Client: The residue that stands out at this site is a tryptophan on one of the target's helices. The target is an RNase H family protein from Clostridium scindens, and the binder is a nanobody, numbered sequentially along its chain.

Target sequence: MYEIHIFTSVDSANTRKSKKTYQYRLTWKKEVREGTGEIEGTLHEATLQALVEAMRRINQSCKIHIHSGDRYVLNMIDSQLDRWAGNGFRTAKGEPVQSKGLWEELWRLAKGQLIITEKGE

Starting nanobody: EVQLVESGGGLVQAGESLRLSCAASGSDFRKLQFGWYRQPPGKQREGVAAITASGITAYAESVKGRFAISKANAKNTVYLQMNSLRPEDTAVYYCKVRDEYGAYWGQGTQVTVSS

Folding the sequences together gives this model.
């Protein structure tokens, strides 16, 4: 089973909706794969988009270390993602969670993967 | 529905070891994926170690080489061996399990490492 490190970054710490440029990098052994893109969205939406695109490039079960400066996204992966999958991605009031489509895609891509979030410094 | 009970926490000095246990009930233990998480004081919960149903393990970089996760299928128990403990390892430690319907958490056990 490969051990893959995913790094994401966004060109702005601004949490409000605006044009964001995001980047991701996958590393394993001596290999590197990179990607970049743009999204009109929040900081968290840009981080999620980067992570979803990085995860799409993984075609087998792996050990995955997720590195990101977006601690909110990492915290939600650790504490909420499995719970949301179990309740249809809804808040306590029954409303869809913010960015439900991206979270659903991340959940689907995470199936069969062994994931550790790395919250760094 | 799965129930998880952590135990083995306590107060230890830096450099010492501690072994946490997570007893699981209410499901087929052999098919479950388990993880250990921790919440340091004033911080959000973070992943520490994980183990697949088949016994494949992964560790956060901050604990690799010091901590070891294991399963005892006959005892329905997951362990976390924590060696060379540091003050920054001080946290409430939680066991988490995933099955086909979602995830379940234990209540947590406190580990305090004094210098």
């Amino acid at each position: 089973m490969y051990e893959i490190h995913i790094f994401t970054s966004v060109d702005s710490a601004n949490t409000r909706k605006s044009k964001k440029t995001y980047q991701y990098r996958l590393t394993w052994k001596k290999e590197v794969r990179e990607g970049t893109g743009e999204i009109e969205g929040t900081l968290h939406e840009a981080t999620l988009q980067a992570l979803v695109e990085a995860m799409r490039r993984i075609n087998q079960s792996c050990k995955i270390h997720i590195h990101s400066g977006d601690r909110y996204v990492l915290n939600m992966i650790d504490s909420q993602l499995d719970r949301w999958a179990g309740n249809g991605f809804r808040t306590a009031k029954g409303e869809p969670v913010q960015s439900k489509g991206l979270w659903e895609e991340l959940w689907r891509l995470a199936k069969g993967q062994l994931i550790i979030t790395e919250k760094g410094e | 529905e799965v129930q998880l009970v952590e135990s083995g926490g306590g107060l230890v000095q830096a450099g010492e070891s501690l072994r946490l246990s997570c007893a699981a009930s209410g499901s087929d233990f052999r098919k479950l994926q388990f993880g250990w998480y921790r919440q340091p004081p004033g911080k959000q919960r973070e992943g520490v170690a994980a183990i697949t149903a088949s016994g494949i393990t992964a560790y956060a970089e901050s604990v690799k080489g010091r901590f070891a996760i294991s399963k005892a299928n006959a005892k329905n128990t997951v362990y976390l061996q924590m060696n060379s403990l540091r003050p920054e390892d001080t946290a409430v430690y939680y066991c988490k399990v995933r099955d086909e319907y979602g995830a379940y958490w234990g209540q947590g056990t406190q580990v305090t490492v004094s210098s």

Consultant: That is Trp107, and the site also takes in the target's helical Asp82 and strand residues such as Lys63 and Leu114. All structures and binding effects here are predictions from modelled interfaces, not measurements.

Client: What does Gln33Tyr do in the binder's CDR1?

Consultant: Predicted affinity decreases sharply. Gln33 only grazes the target's Gln113 and Leu114, and with tyrosine no reliable binding pose emerges. There may be too little room for a ring.

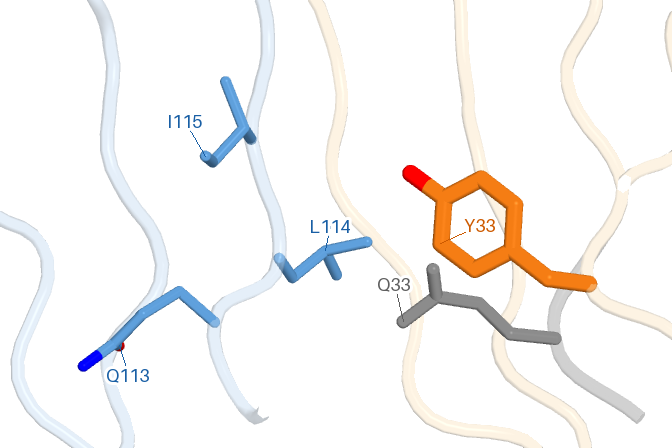
Gln33Tyr beside Gln113, Leu114 and Ile115, with the old side chain gray, the new one orange and target residues blue. Each close-up shows one of several predicted models, with close polar atoms joined by dashes; the text counts only contacts that most of the models share.

Client: And Ile56Leu, in CDR2?

Consultant: It brings a large decrease in predicted affinity. Ile56 rests against the target's Met1, whereas the leucine mutant cannot be placed with confidence. The two are equally large and similarly hydrophobic, so the position of the branch may matter.

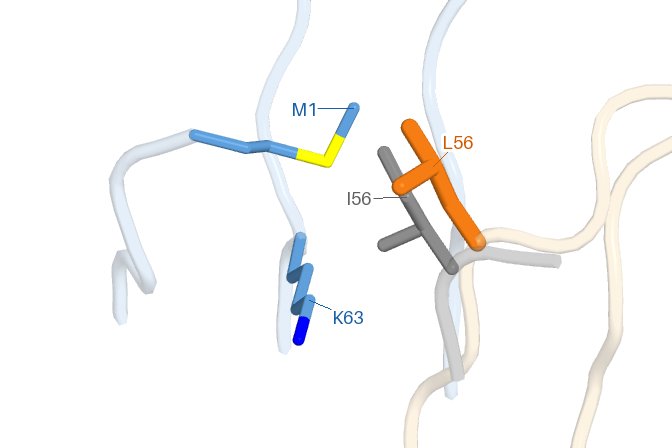
Ile56Leu with the target's Met1 and Lys63.

Client: What about Ala58Gln in the same loop?

Consultant: Predicted affinity decreases steeply. Ala58 sits against the target's Lys63 and Leu114, and glutamine leaves no dependable pose. A polar amide may be a poor match for leucine and the hydrocarbon stem of lysine.

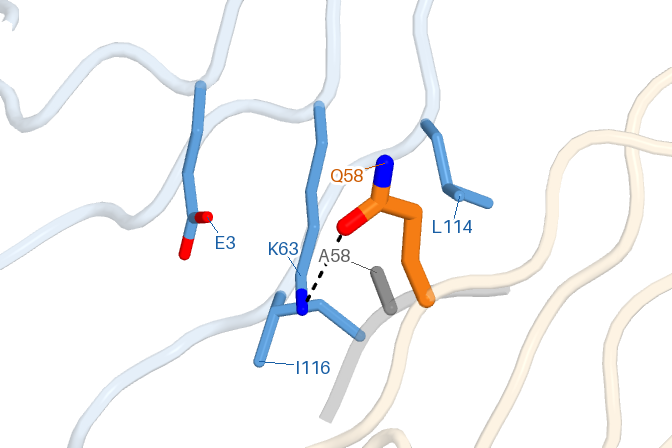
Ala58Gln with the target's Glu3, Lys63, Leu114 and Ile116.

Client: How does Ala103Tyr fare in CDR3?

Consultant: Predicted affinity decreases. Tyrosine lies against the target's Asp82 just as alanine does, while the binder's Arg98 loses touch with Trp107 on the target. The ring adds bulk without finding a new partner.

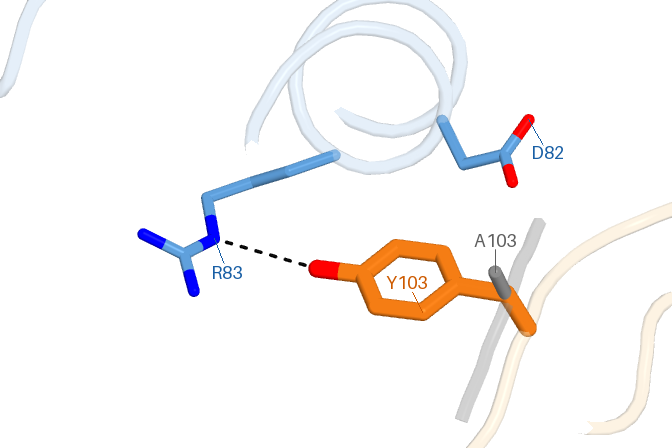
Ala103Tyr beside the target's Asp82 and Arg83.

Client: Suppose the CDR3 substitution is Arg98Lys.

Consultant: Predicted affinity is essentially unchanged. Lysine keeps arginine's salt bridge and packing with the target's Asp82, but gives up the contact with Trp107. That contact appears dispensable, and either positive side chain serves. The starting design remains the current lead.

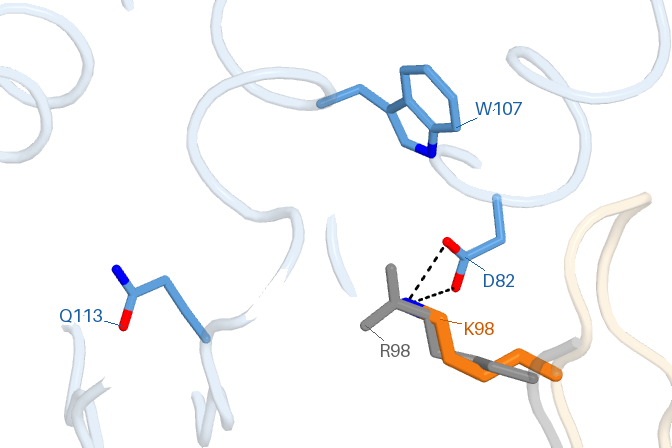
Arg98Lys with the target's Asp82, Trp107 and Gln113.

Client: What happens with Ala103Thr?

Consultant: There is a decrease in predicted affinity. Threonine replaces alanine's packing against the target's Asp82 with a hydrogen bond, but a new bond need not repay the cost of stripping water from a charged group. Together with tyrosine, this suggests that the position prefers a small, nonpolar side chain.

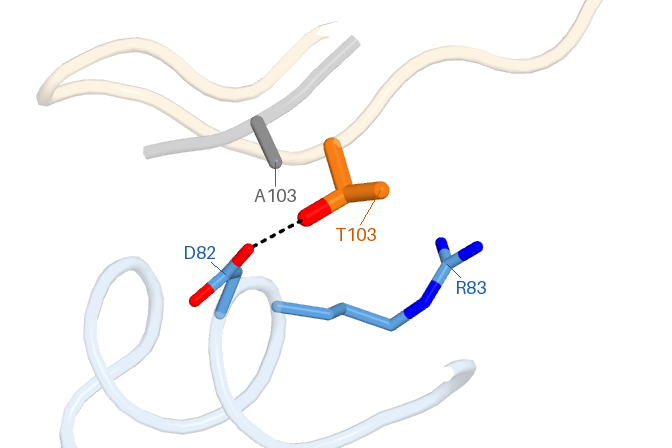
Ala103Thr beside the target's Asp82 and Arg83.

Client: And Ile56Met, back in CDR2?

Consultant: Predicted affinity decreases greatly. Methionine still touches the target's Met1, so the contacts don't explain it. Both leucine and methionine lack isoleucine's branch next to the backbone, which may help hold the loop in shape.

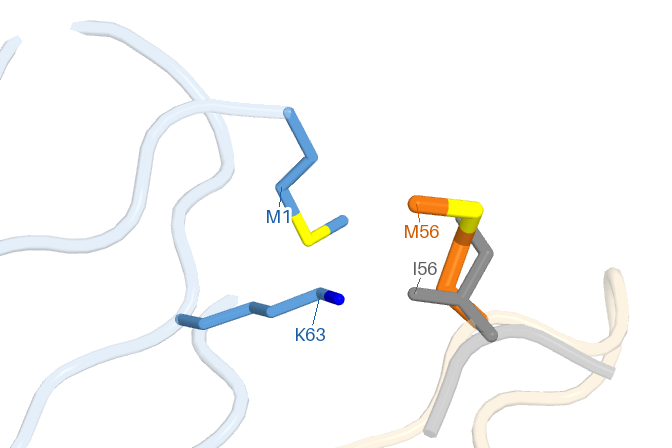
Ile56Met with the target's Met1 and Lys63.

Client: What comes of the CDR2 pair Ile51Trp/Ala58His?

Consultant: A large decrease in predicted affinity, with no convincing pose. In the current lead, Ile51 has no consistent target contact, and Ala58 meets the target's Lys63 and Leu114. Tryptophan could disturb the nanobody's own packing, or histidine could fit the target poorly; the pair cannot tell us which.

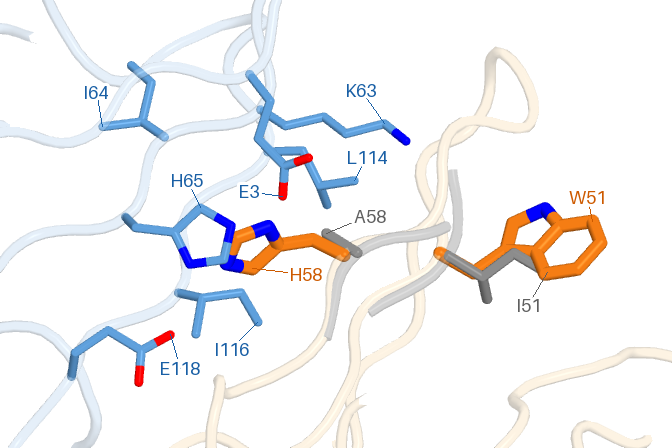
Ile51Trp/Ala58His overlaid on the current lead's pose, near target residues including Lys63, His65, Leu114 and Ile116.

Client: How about Tyr59Asn/Gly102Leu, spanning CDR2 and CDR3?

Consultant: For this mutant, predicted affinity decreases. Tyr59 brushes the target's His65, Ile116 and Glu118, and asparagine keeps only His65 and Glu118. Leucine loses Gly102's faint contact with the target's Asp82, and the binder's Arg98 again leaves Trp107. Removing a glycine can restrict a loop, but either substitution could be responsible.

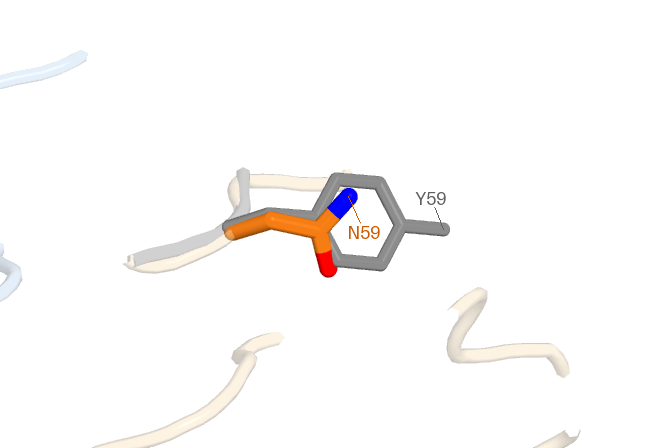
Tyr59Asn, with no target residue close enough to be drawn.

Client: What does Thr52Ser do in CDR2?

Consultant: Predicted affinity increases, and this mutant becomes the current lead. Threonine presses on the target's Leu114, while serine only skims it, and the binder's Gln33 now packs there. Dropping a methyl group may let Leu114 settle between the two loops. The binder's Arg98 loses its Trp107 contact here too, so that loss alone is unlikely to explain the earlier decreases.

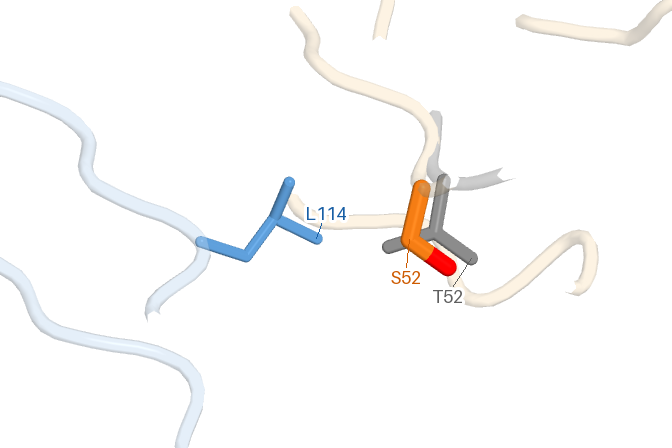
Thr52Ser beside the target's Leu114.

Client: And Ser52Leu on that new lead?

Consultant: The result is a steep decrease in predicted affinity. Leucine restores direct packing on the target's Leu114, but the binder's Gln33 loses its own. Across serine, threonine and leucine, smaller does better, which suggests that this position should leave room. Ser52 stays.

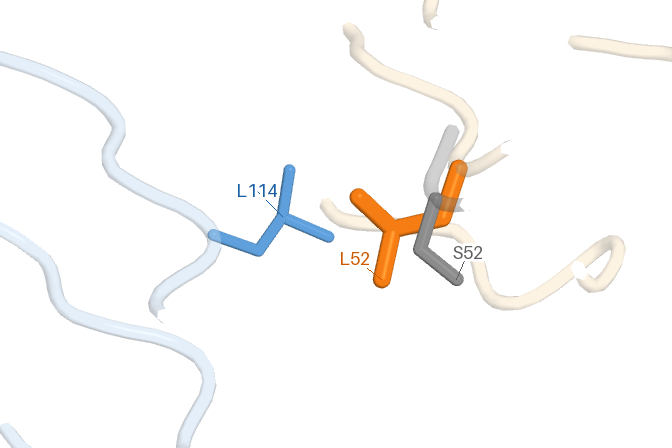
Ser52Leu beside the target's Leu114.

Client: What about Glu100Asp in CDR3?

Consultant: Predicted affinity holds about level. Glutamate barely reaches the target's Trp107, and aspartate lightly touches both Trp107 and Lys111. The binder's Gln33 gains a hydrogen bond to the target's Gln113 backbone, without evident benefit. The charge is the same and the position looks peripheral; the current lead keeps Glu100.

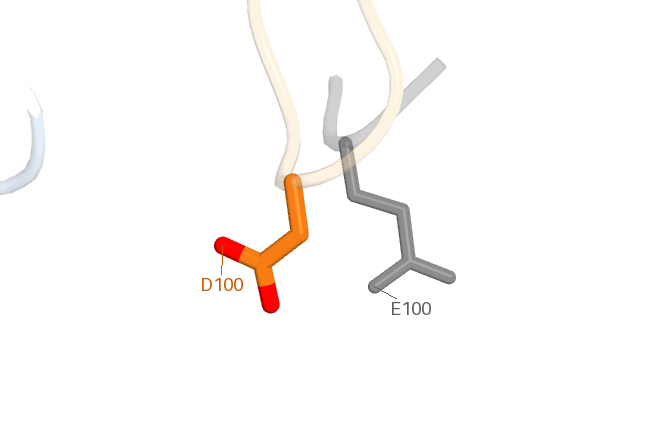
Glu100Asp, with no target residue near enough to appear.

Client: How does Ala58Leu/Tyr59His fare in CDR2?

Consultant: It increases predicted affinity, and both substitutions are carried forward. Where alanine reaches only the target's Lys63 and Leu114, leucine also meets His65, Ile115 and Ile116. His59 retains light contact with His65 and Glu118 but not Ile116, and the binder's Glu61 gains packing on His65. Leucine filling a largely hydrophobic patch on the strands is a plausible reason, though its effect is not separated from histidine's.

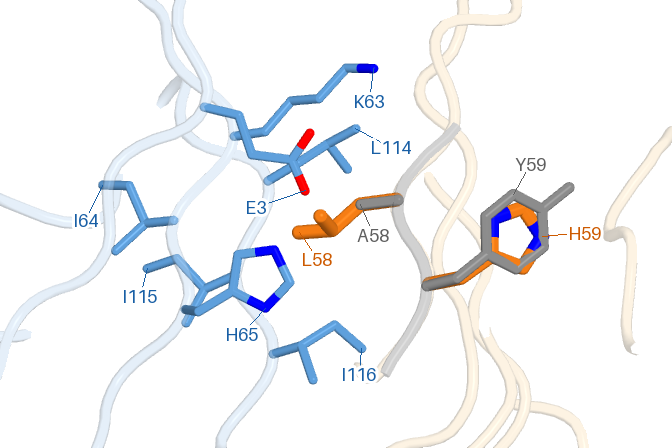
Ala58Leu/Tyr59His with target residues including Lys63, His65, Leu114, Ile115 and Ile116.

Client: And Ala50Gly/Leu58Tyr, also in CDR2?

Consultant: Predicted affinity decreases heavily, and no trustworthy pose remains. Glycine removes the methyl group that Ala50 sets against the target's Leu114, while tyrosine puts a long, flat side chain where Leu58 fits the strands. Either change could spoil that fit.

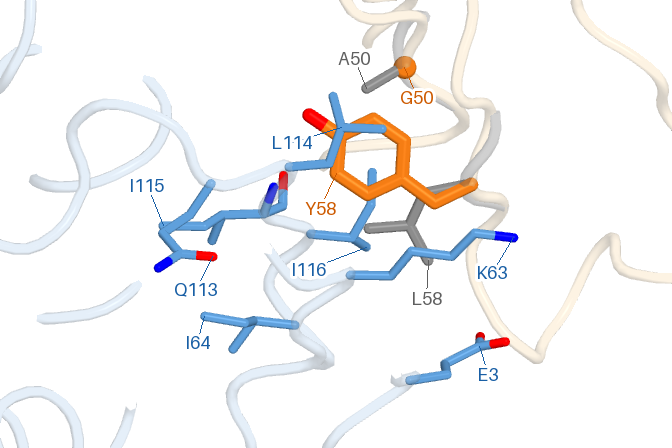
Ala50Gly/Leu58Tyr overlaid on the current lead's pose, near target residues including Lys63, Leu114, Ile115 and Ile116.

Client: What is the effect of Ala53Phe/Thr57Ser in that loop?

Consultant: A large decrease in predicted affinity, again without a credible pose. In the current lead, Ala53 makes no lasting target contact, and Thr57 hydrogen-bonds through its backbone to the target's Lys63. Serine could make the same bond, so the contacts offer no clear cause. Added bulk or a looser loop might be involved.

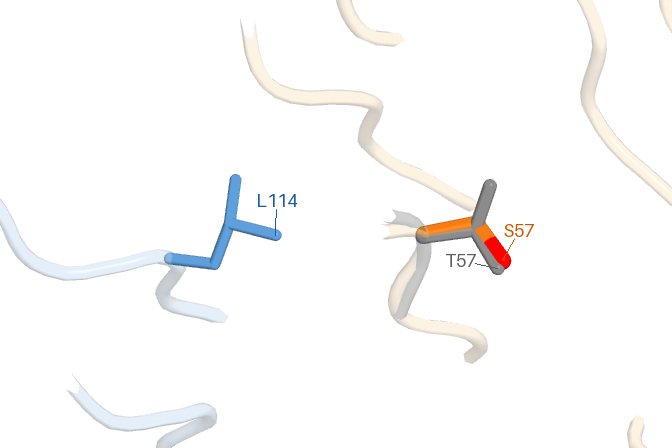
Thr57Ser overlaid on the current lead's pose, with the target's Leu114.

Client: What does Tyr101Pro do in CDR3?

Consultant: Predicted affinity increases, making this the current lead. Tyrosine only brushes the target's Asp82 and Gly86, whereas proline nestles against Ala85 and Trp107. The binder's Gly102 also gains a backbone-to-backbone hydrogen bond with Asp82. Proline's ring is well suited to packing on tryptophan, and its rigidity may position the neighbouring backbone for that bond.

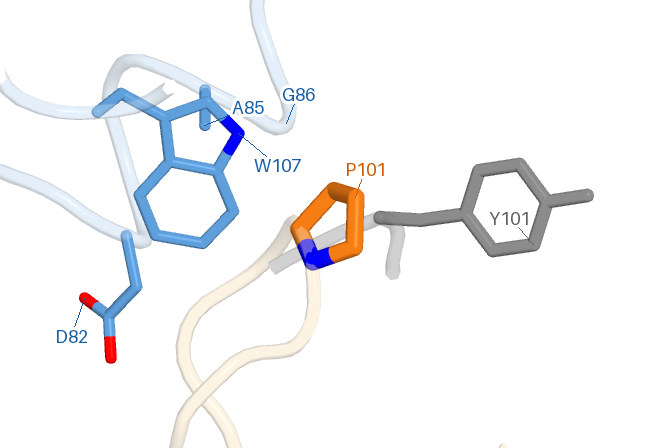
Tyr101Pro with the target's Asp82, Ala85, Gly86 and Trp107.

Client: And Gly102Pro, next door?

Consultant: Here predicted affinity decreases sharply. Glycine's backbone bond to the target's Asp82 disappears, leaving only glancing contact with Asp82 and Gly86. Proline has no amide hydrogen to donate and cannot adopt many of glycine's backbone angles, which probably accounts for the loss.

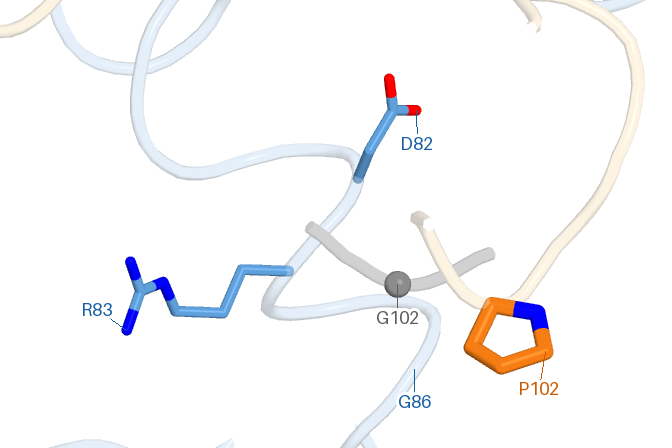
Gly102Pro with the target's Asp82, Arg83 and Gly86.

Client: What about Leu58Tyr/Asp99Ile, across CDR2 and CDR3?

Consultant: Predicted affinity shows a large decrease, and the complex cannot be modelled with confidence. The mutant replaces both Leu58, which covers the target's strand patch, and Asp99, which packs against the target's Lys111, bonds to it through the binder backbone, and hydrogen-bonds to the Gly112 backbone. Isoleucine's side chain cannot form hydrogen bonds. Tyr58 appears in two mutants that fare badly, but never alone, so the blame is uncertain.

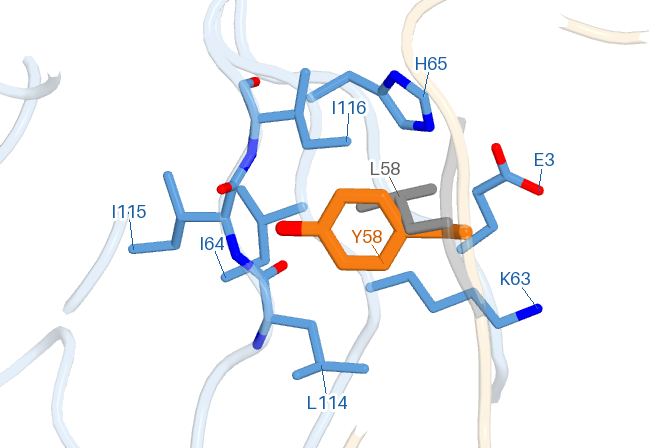
Leu58Tyr with target residues including Lys63, His65, Leu114, Ile115 and Ile116.

Client: Which design comes out best overall?

Consultant: The one carrying Thr52Ser/Ala58Leu/Tyr59His/Tyr101Pro. Its predicted affinity is far above the starting design's, and its interface is modelled with confidence.

Final nanobody: EVQLVESGGGLVQAGESLRLSCAASGSDFRKLQFGWYRQPPGKQREGVAAISASGITLHAESVKGRFAISKANAKNTVYLQMNSLRPEDTAVYYCKVRDEPGAYWGQGTQVTVSS

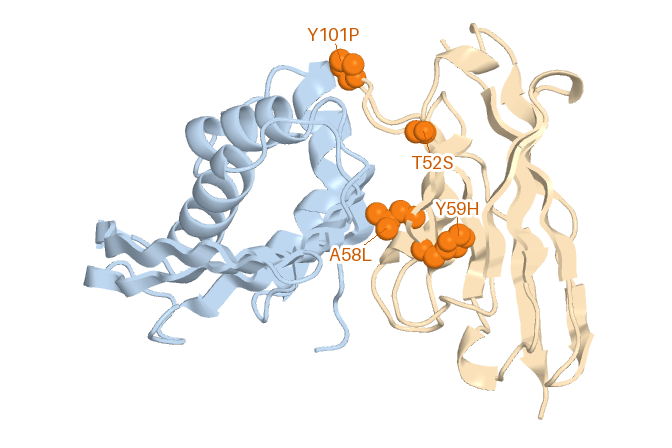
The whole final complex, with the target pale blue, the binder pale orange and side chains that differ from the start as orange spheres.

Client: So what does this target want from a binder?

Consultant: On the target's strands, the predictions favor closely fitted hydrophobic packing. The binder's Gln33, Ala50 and Leu58 surround Leu114, with a small serine at position 52 leaving room. Leu58, favored together with His59, extends toward the target's His65 and Ile116. Position 56 does best as isoleucine against the target's Met1 and Lys63, and the backbone of the binder's Thr57 bonds to Lys63.

On the helices, they favor proline at binder position 101 against Ala85 and Trp107, glycine at 102 for the backbone bond to Asp82, and alanine at 103, which ends up against Arg83. The binder's Lys96 supplies a salt bridge to Asp82, while its Arg98 now bonds to the target's Ile115 backbone and its Asp99 holds the Lys111 and Gly112 loop. Framework residues Tyr37, Gln44, Arg45 and Glu61 also touch the target, but no mutant tests them.

The predictions argue against tyrosine at binder position 33, bulk at 52 or 103, leucine or methionine at 56, glutamine at 58 and proline at 102. Aromatic rings at 58 are suspect too, though they appear only alongside other substitutions.